The target was the chemotaxis protein CheX from a Deltaproteobacteria bacterium.

Target sequence: MRTAVEAKMSTAAELCQNVQDLFGEAVSRALADIFSEMIPLPLGAAGDVEKRPEQFEDGFSALVGFVGDRRGLFGIHCNRELGQQCYQAMLGMDDDGTDEDIRDLVGEVANMLAGGVKAFLLDTGMSIEIAVPQVFSGGRYQVYLPAGGRWNGWVFQVNDAEILVELKLLD

Starting nanobody, numbered sequentially rather than by an antibody scheme: DVQLVESGGGLVQPGGSLRLSCAASESTLDLINMAWYRQGPGEQRELVAVIIGSYFIFYADSVKGRFTISRDNAKNMVYLLMSNLRPEDTAVYYCNRYRSGPWGQGTQVTVSS

Predicted complex (target, then binder):
């Protein structure tokens, strides 16, 4: 007789036909947990993104690399207004915060997302280790990813804005 | 029910320092997302400092530069190091899981000459 843990792991593997779908499910669950537990804003359903943006404007970005059974990195991007709304919602205050405050928030969201993905993947028999987030911000900037591999992107609606989550899977 | 226990309060002169500690009654309660609050005589409870995960820390303006929140994961402890204390810092200090209840008994800090 299979245990509940074994049944959950087997069911997750049976429902996810490829590694991209598995990571997509992991990302969706992890982000939903973050917004239900830490950032009390409604999180909309994920939408697929076909093409990576070449540059970002007036926003905040975090990258988290990972290694192990698979290698790659996650990216999280939001505009300034949404970053400020998340900060305000999390603290229960009207203060917009400084750019440093919002960078720290976005970095921690990236860390929590990667940790949640790691936990979900472990339940499926896949082990990864995550690195320290690197955070970027500015009026107009680019975030470069390693060449090669496969790219996937998902947008999640929050209020009148979007959070872009991306995956660069190198192997 | 798992309780949070505050300690380290006391009587101190203006300009002095104290370190408050926050521990869980059970070792299984993680203290990843924690906050310190305080309530002065006849006042409402106010947020003092927040530590969330590995990378997010917040301080109220009234304590910024003087107080430091930290966490020791190995000991499962959260601390509030208070420096350059002022009479207006006199309050009962509470730790709590961020966005959670219920409240513990707190620890009294009294700053008086």
């Amino acid at each position: 007789m299979r245990t509940a843990v074994e049944a959950k792991m087997s069911t997750a593997a049976e429902l996810c036909q490829n590694v991209q779908d598995l990571f997509g499910e992991a990302v969706s669950r992890a982000l939903a947990d973050i917004f239900s537990e830490m950032i009390p804003l409604p999180l909309g359903a994920a939408g697929d993104v076909e093409k990576r943006p070449e540059q970002f404007e007036d926003g905040f970005s975090a990258l988290v690399g990972f290694v192990g059974d698979r290698r790659g990195l996650f990216g999280i991007h939001c505009n300034r207004e949404l970053g400020q709304q998340c900060y305000q919602a999390m603290l229960g205050m009207d203060d917009d915060g400084t750019d440093e405050d919002i960078r720290d928030l976005v970095g921690e969201v990236a860390n929590m997302l990667a940790g949640g993905v790691k936990a979900f993947l472990l339940d499926t028999g896949m082990s990864i280790e995550i690195a320290v987030p690197q955070v970027f911000s500015g009026g107009r900037y680019q975030v470069y990813l390693p060449a090669g591999g496969r790219w996937n992107g998902w947008v999640f609606q929050v209020n009148d804005a979007e959070i872009l989550v991306e995956l660069k899977l190198l192997d | 029910d798992v309780q949070l226990v505050e300690s380290g309060g006391g009587l101190v002169q203006p300009g002095g320092s104290l370190r408050l500690s926050c521990a869980a009654s059970e070792s299984t309660l993680d203290l990843i997302n924690m906050a310190w609050y305080r309530q002065g005589p006849g006042e409402q409870r106010e947020l003092v400092a927040v530590i969330i995960g590995s990378y997010f820390i917040f301080y109220a303006d009234s304590v910024k530069g003087r107080f430091t929140i930290s966490r020791d994961n190995a000991k499962n402890m959260v601390y509030l190091l208070m420096s350059n204390l002022r009479p207006e810092d006199t309050a009962v200090y509470y730790c709590n899981r961020y966005r959670s209840g219920p409240w513990g008994q707190g620890t009294q800090v009294t700053v008086s000459s």

All structures and binding effects described here were predicted by computation, and none was measured in a laboratory.

## Variant 1: Y98L

Tyr98, in the nanobody's CDR3, lay against target Met90 and Leu91 and hydrogen-bonded to their backbone. With leucine there, the design was predicted to bind more tightly than the start and became the reference.

Leu98 kept only the Met90 contact, and binder Asn33 lost touch with target Met38. However, binder Val50 now reached target Leu91, while binder Arg99 met Met90 and bonded to its backbone. The smaller side chain probably let its neighbors settle closer to this helix.

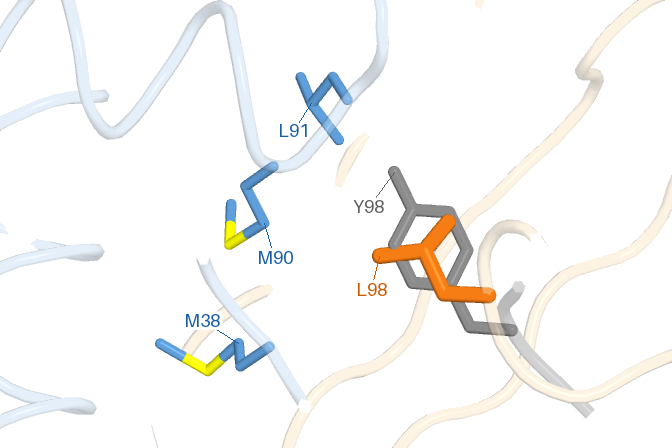
Y98L beside target Met38, Met90 and Leu91, with the old side chain in gray, the new one in orange and target residues in blue. Each close-up shows one of several predicted models, with close polar atoms joined by dashes; only those that persist from model to model count as bonds in the text.

## Variant 2: G53H+Y55W+F56M

In CDR2, Gly53 only grazed target Glu108. Tyr55 bonded to Glu108 through its own backbone and rested on target Glu108, Asn111, Val132 and Pro133. Phe56 sat among target Tyr87, Met90, Leu91, Asp104, Leu105 and Glu108. The triple substitution was strongly disfavored by the calculation.

No reliable binding arrangement emerged, so there were no new contacts to interpret. Added bulk at 53 or 55, or loss of the ring at 56, could each have been responsible.

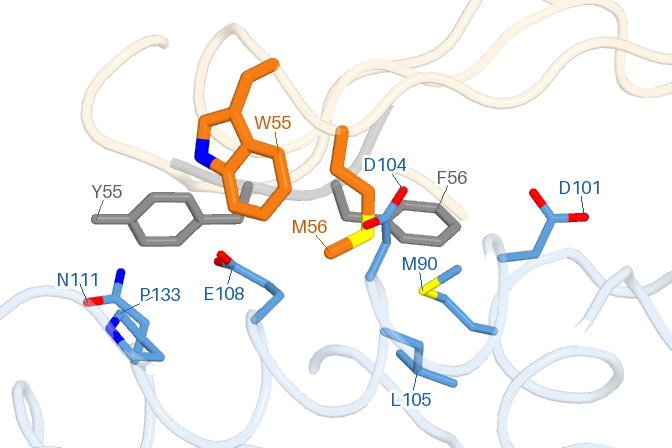
F56M and Y55W with target residues including Met90, Leu105, Glu108 and Pro133.

## Variant 3: G53N

This substitution put a polar side chain on binder Gly53, which had made only glancing contact with target Glu108. The variant came out far behind the reference in the prediction.

The nanobody could not be placed with confidence, and here a single substitution was to blame. Glycine takes little room and allows backbone angles that most residues resist, so CDR2 may have depended on it for clearance or shape.

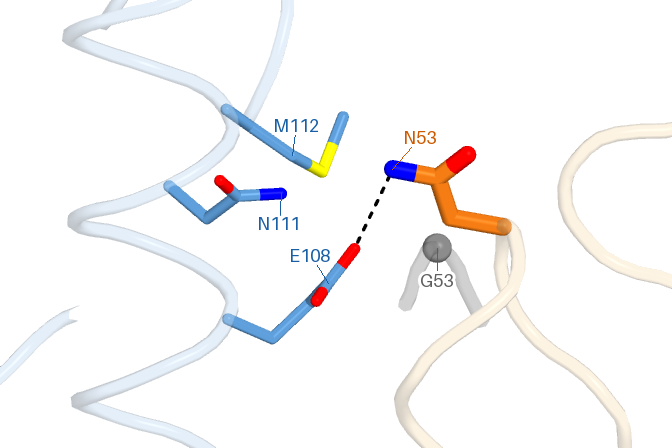
G53N near target Glu108, Asn111 and Met112.

## Variant 4: V50N+Y55N

Asparagine replaced both binder Val50, which touched target Leu91, and binder Tyr55, which spanned target Glu108, Asn111, Val132 and Pro133. Much weaker binding was predicted, and the reference stood.

The modelled complex was too uncertain to read. Asparagine is costly to bury without hydrogen-bond partners and probably covered the nonpolar surfaces poorly, though the two effects could not be separated.

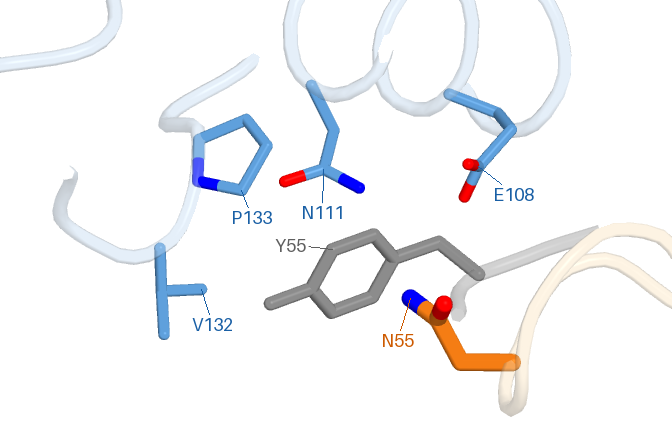
Y55N, overlaid on the earlier design's pose, with target Glu108, Asn111, Val132 and Pro133.

## Variant 5: Y55H

Binder Tyr55, whose ring extended past target Glu108 to Asn111, Val132 and Pro133, was exchanged for histidine. The calculation disfavored the change.

His55 kept the backbone hydrogen bond to Glu108 and added one from its side chain, but the tyrosine's packing was gone. This suggested that covering the patch mattered more than an extra polar bond, which has to compete with water.

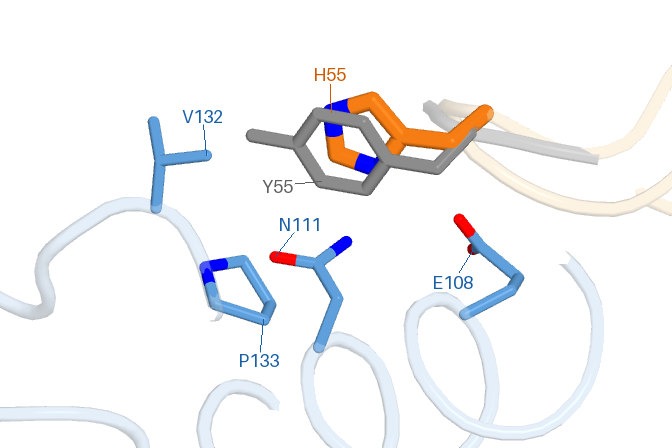
Y55H alongside target Glu108, Asn111, Val132 and Pro133.

## Variant 6: G53N+F58M+R99V

Along with Gly53, this variant altered binder Phe58, which leaned on target Leu91 and Met93, and binder Arg99, which touched target Pro40 and Met90 and bonded to the backbone of Met38 and Met90. It was predicted to bind far more weakly than the reference.

No dependable pose was found. G53N had done the same alone, so the result said little about the other substitutions, although a valine side chain cannot make arginine's hydrogen bonds.

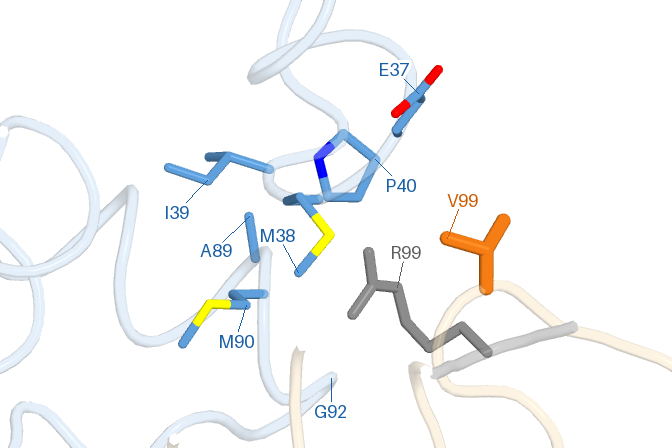
R99V with target residues including Met38, Pro40 and Met90.

## Variant 7: L98W

Binder Leu98, in contact with target Met90, was enlarged to tryptophan. This came out behind in the prediction, so leucine stayed.

Trp98 touched both Met90 and Leu91 and bonded to the Met90 backbone, much as tyrosine had. Meanwhile, binder Val50 lost its packing against Leu91, and binder Arg99 its packing against Met90. Both aromatic residues tried at 98 thus seemed to make their contacts at their neighbors' expense.

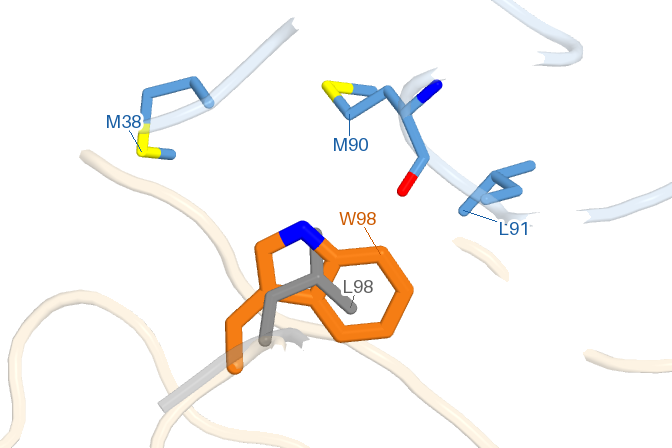
L98W next to target Met38, Met90 and Leu91.

## Variant 8: Y55N+F56Y+R99V

Binder Tyr55 and Phe56 both lay against the target helix carrying Glu108, while binder Arg99 bridged the backbones of target Met38 and Met90. Replacing all three left the variant far behind in the prediction.

Its position on CheX was unresolved. Lost packing at 55, a hydroxyl forced into tight surroundings at 56 and lost hydrogen bonds at 99 were all plausible causes, but none was isolated.

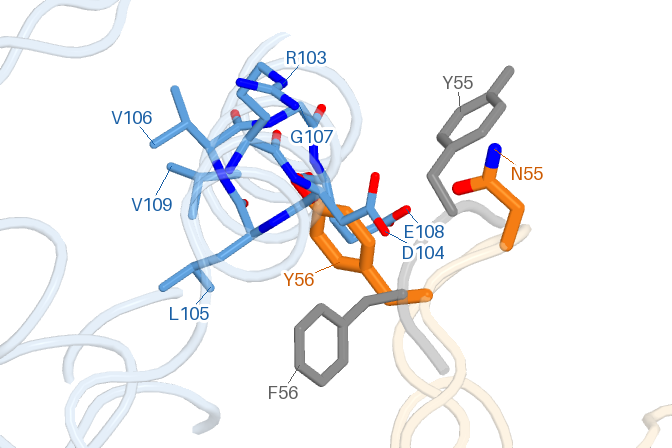
F56Y and Y55N, superimposed on the earlier design's pose, with target residues Arg103 through Val109.

## Variant 9: I52W

Ile52 in CDR2, which contacted target Met38 and Met90, was changed to tryptophan. The variant was favored by the calculation and became the reference, now carrying I52W+Y98L.

Trp52 retained both methionines and also reached target Ile34, Leu105, Glu108, Val109 and Met112. In CDR1, Ile32 picked up target Met112 and Asn33 regained Met38. The broad indole ring apparently filled a largely hydrophobic hollow between helices that isoleucine had only partly occupied. Flexible methionine side chains are well suited to wrapping such a ring.

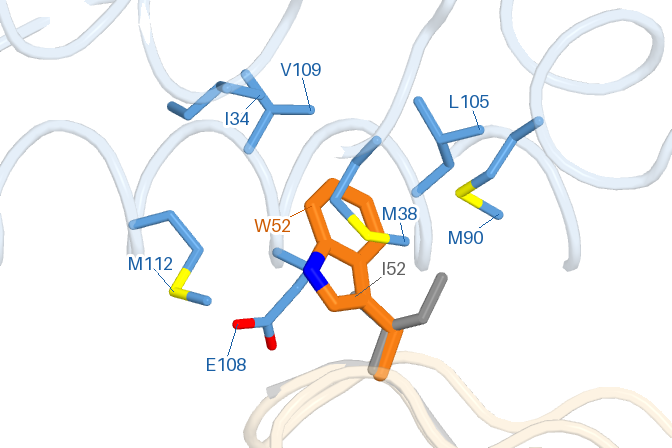
I52W among target Ile34, Met38, Met90, Leu105, Glu108, Val109 and Met112.

## Variant 10: F56L

Leucine took the place of binder Phe56, which lay between target Tyr87, Met90 and Leu91 on one side and Asp104, Leu105 and Glu108 on the other. The predicted binding was much weaker than the reference's.

The calculation gave no trustworthy complex. Since leucine is also hydrophobic, the site probably needed the flat shape or longer reach of the phenyl ring.

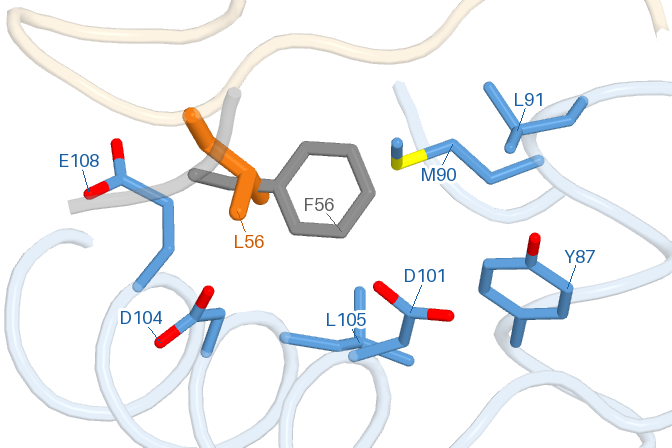
F56L with target residues including Tyr87, Met90, Asp104 and Leu105.

## Variant 11: Y55I+F56L+F58S

Three CDR2 rings were removed together: Tyr55 from beside target Glu108 and Pro133, Phe56 from beside Tyr87 and Leu105, and Phe58 from Leu91 and Met93. The calculation heavily disfavored the combination.

The binding geometry remained uncertain. F56L alone had been enough for such a result, so the substitutions at 55 and 58 could not be judged from it.

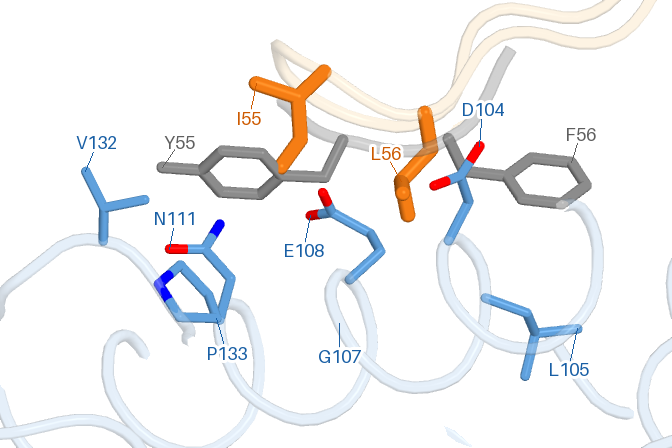
F56L and Y55I, placed on the earlier design's pose, with target residues including Asp104, Leu105, Glu108 and Pro133.

## Variant 12: I57R+R99H

Binder Ile57 had no consistent contact with CheX, whereas binder Arg99 touched target Pro40 and Met90 and bonded to the Met38 and Met90 backbones. The pair came out ahead in the prediction, and both substitutions joined the reference.

His99 reproduced the arginine's interactions, Arg57 found no lasting partner, and binder Phe56 lost its contact with target Leu91. These contacts did not explain the gain, and neither substitution could be credited alone.

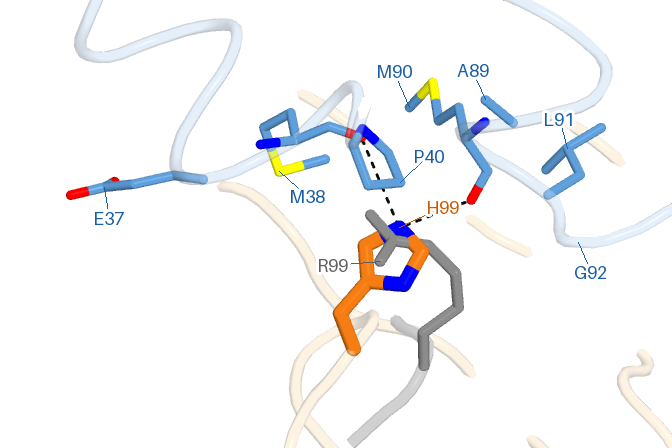
R99H with target residues including Met38, Pro40 and Met90.

## Variant 13: W52R

Binder Trp52, surrounded by target Ile34, Met38, Met90, Leu105, Glu108, Val109 and Met112, was replaced by arginine. The variant was predicted to bind far more weakly and was set aside.

No convincing placement was obtained. Arginine could in principle pair with Glu108, but the rest of the hollow was nonpolar. Burying a charge there while giving up the indole's surface was probably too costly.

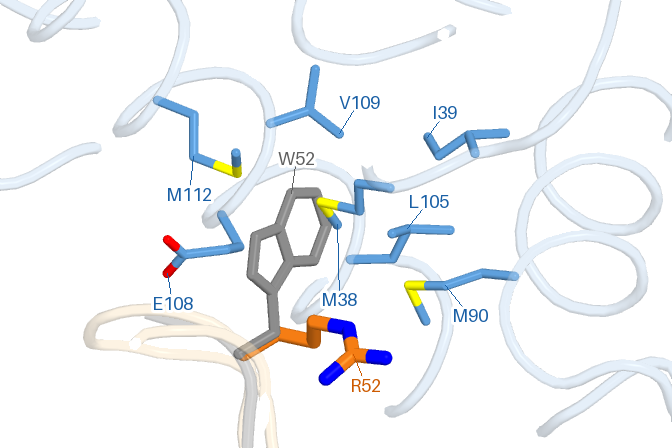
W52R amid target residues including Met38, Met90, Glu108 and Met112.

## Variant 14: W52A+Y55D+F58N

These substitutions took binder Trp52 out of the target's methionine-lined hollow, Tyr55 off the Glu108 and Pro133 patch, and Phe58 off Leu91 and Met93. In the prediction, the result fell far behind the reference.

New contacts could not be assigned reliably. Much hydrophobic surface had been removed, and Asp55 may have been repelled by target Glu108, but each substitution's share was unknown.

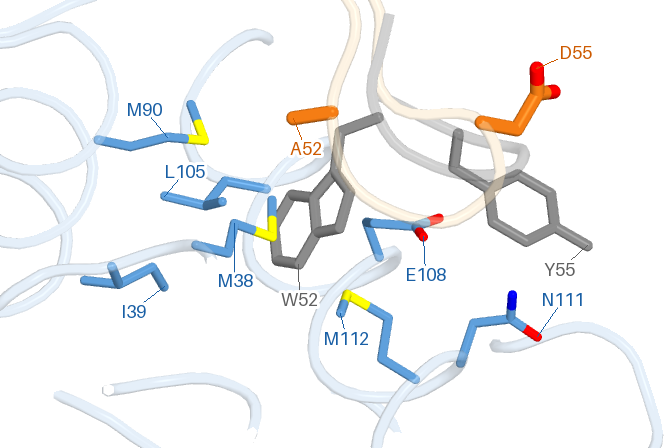
W52A and Y55D with target residues including Met38, Met90, Glu108 and Asn111.

## Variant 15: F56W

Binder Phe56, now touching target Tyr87, Met90, Asp104, Leu105 and Glu108, was swapped for tryptophan. This was strongly disfavored by the calculation, and phenylalanine stayed.

The variant had no well-defined bound position. Together with F56L, this pointed to a snug site in which the indole was probably too large and leucine too small or differently shaped.

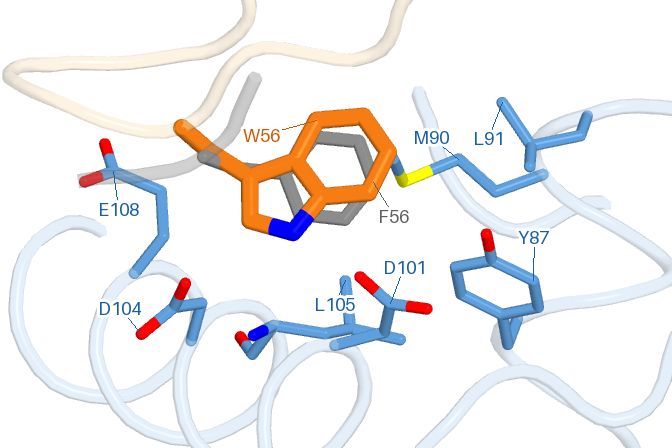
F56W with target residues including Tyr87, Met90, Leu105 and Glu108.

## Variant 16: T28S+Y55I+S100G

Thr28 in CDR1 and Ser100 in CDR3 made no persistent contact with CheX, while binder Tyr55 covered target Glu108, Asn111, Val132 and Pro133. The variant was predicted to bind more tightly and became the reference.

Ile55 kept the backbone bond to Glu108 and packed against target Asp104, Gly107, Glu108 and Pro133. Binder Ser54 gained a hydrogen bond to target Asn111, while Ser28 and Gly100 formed no steady contacts. Unlike histidine, isoleucine preserved nonpolar coverage, perhaps helped by the room that Gly107 leaves on the helix surface. Y55I was not tried alone, however, so the other substitutions may have contributed.

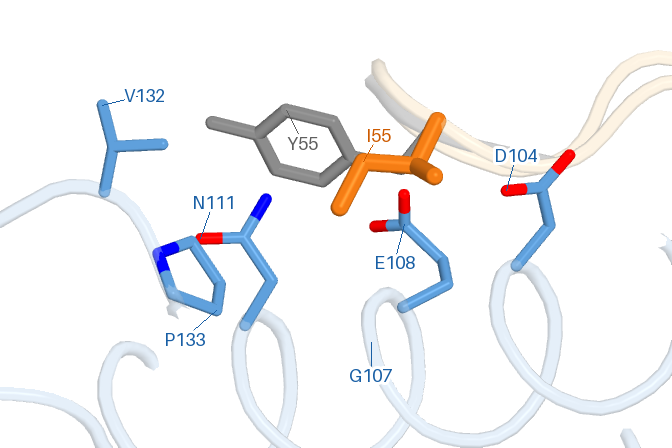
Y55I with target Asp104, Gly107, Glu108, Asn111, Val132 and Pro133.

## What the predictions favored on CheX

Variant 16 was the best design overall. It carried T28S+I52W+Y55I+I57R+Y98L+R99H+S100G and came out far ahead of the start in the prediction, with a confidently modelled interface.

Final sequence: DVQLVESGGGLVQPGGSLRLSCAASESSLDLINMAWYRQGPGEQRELVAVIWGSIFRFYADSVKGRFTISRDNAKNMVYLLMSNLRPEDTAVYYCNRLHGGPWGQGTQVTVSS

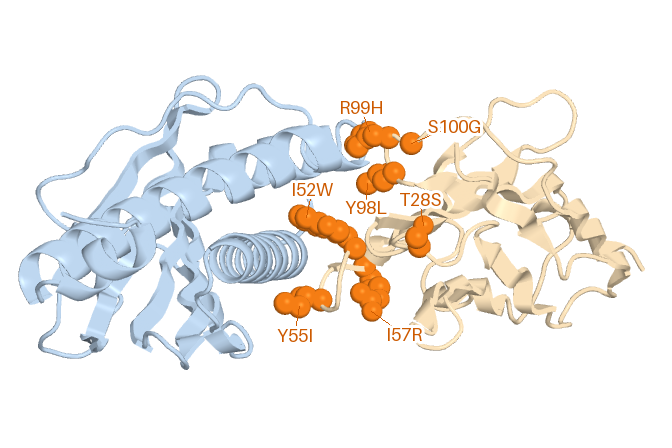
The whole final complex, with CheX in pale blue, the nanobody in pale orange and side chains that differ from the start as orange spheres.

The predictions favored a closely fitted hydrophobic CDR2 against the target's methionine-rich helices. Its core was a large aromatic at binder position 52 and phenylalanine at 56, with glycine retained at 53. Position 55 suited a side chain with nonpolar packing surface, while the backbones of 54 and 55 bonded to target Glu108.

Around that core, binder Leu47, Val50 and Phe58 covered target Leu91, though none was tested alone. In CDR3, the calculation preferred leucine at 98 and accepted arginine or histidine at 99, both able to donate a hydrogen bond to the target backbone.

The single substitutions argued against a charge at 52, asparagine at 53, trading packing for a polar bond at 55, a smaller or larger residue at 56, and a bulky aromatic at 98.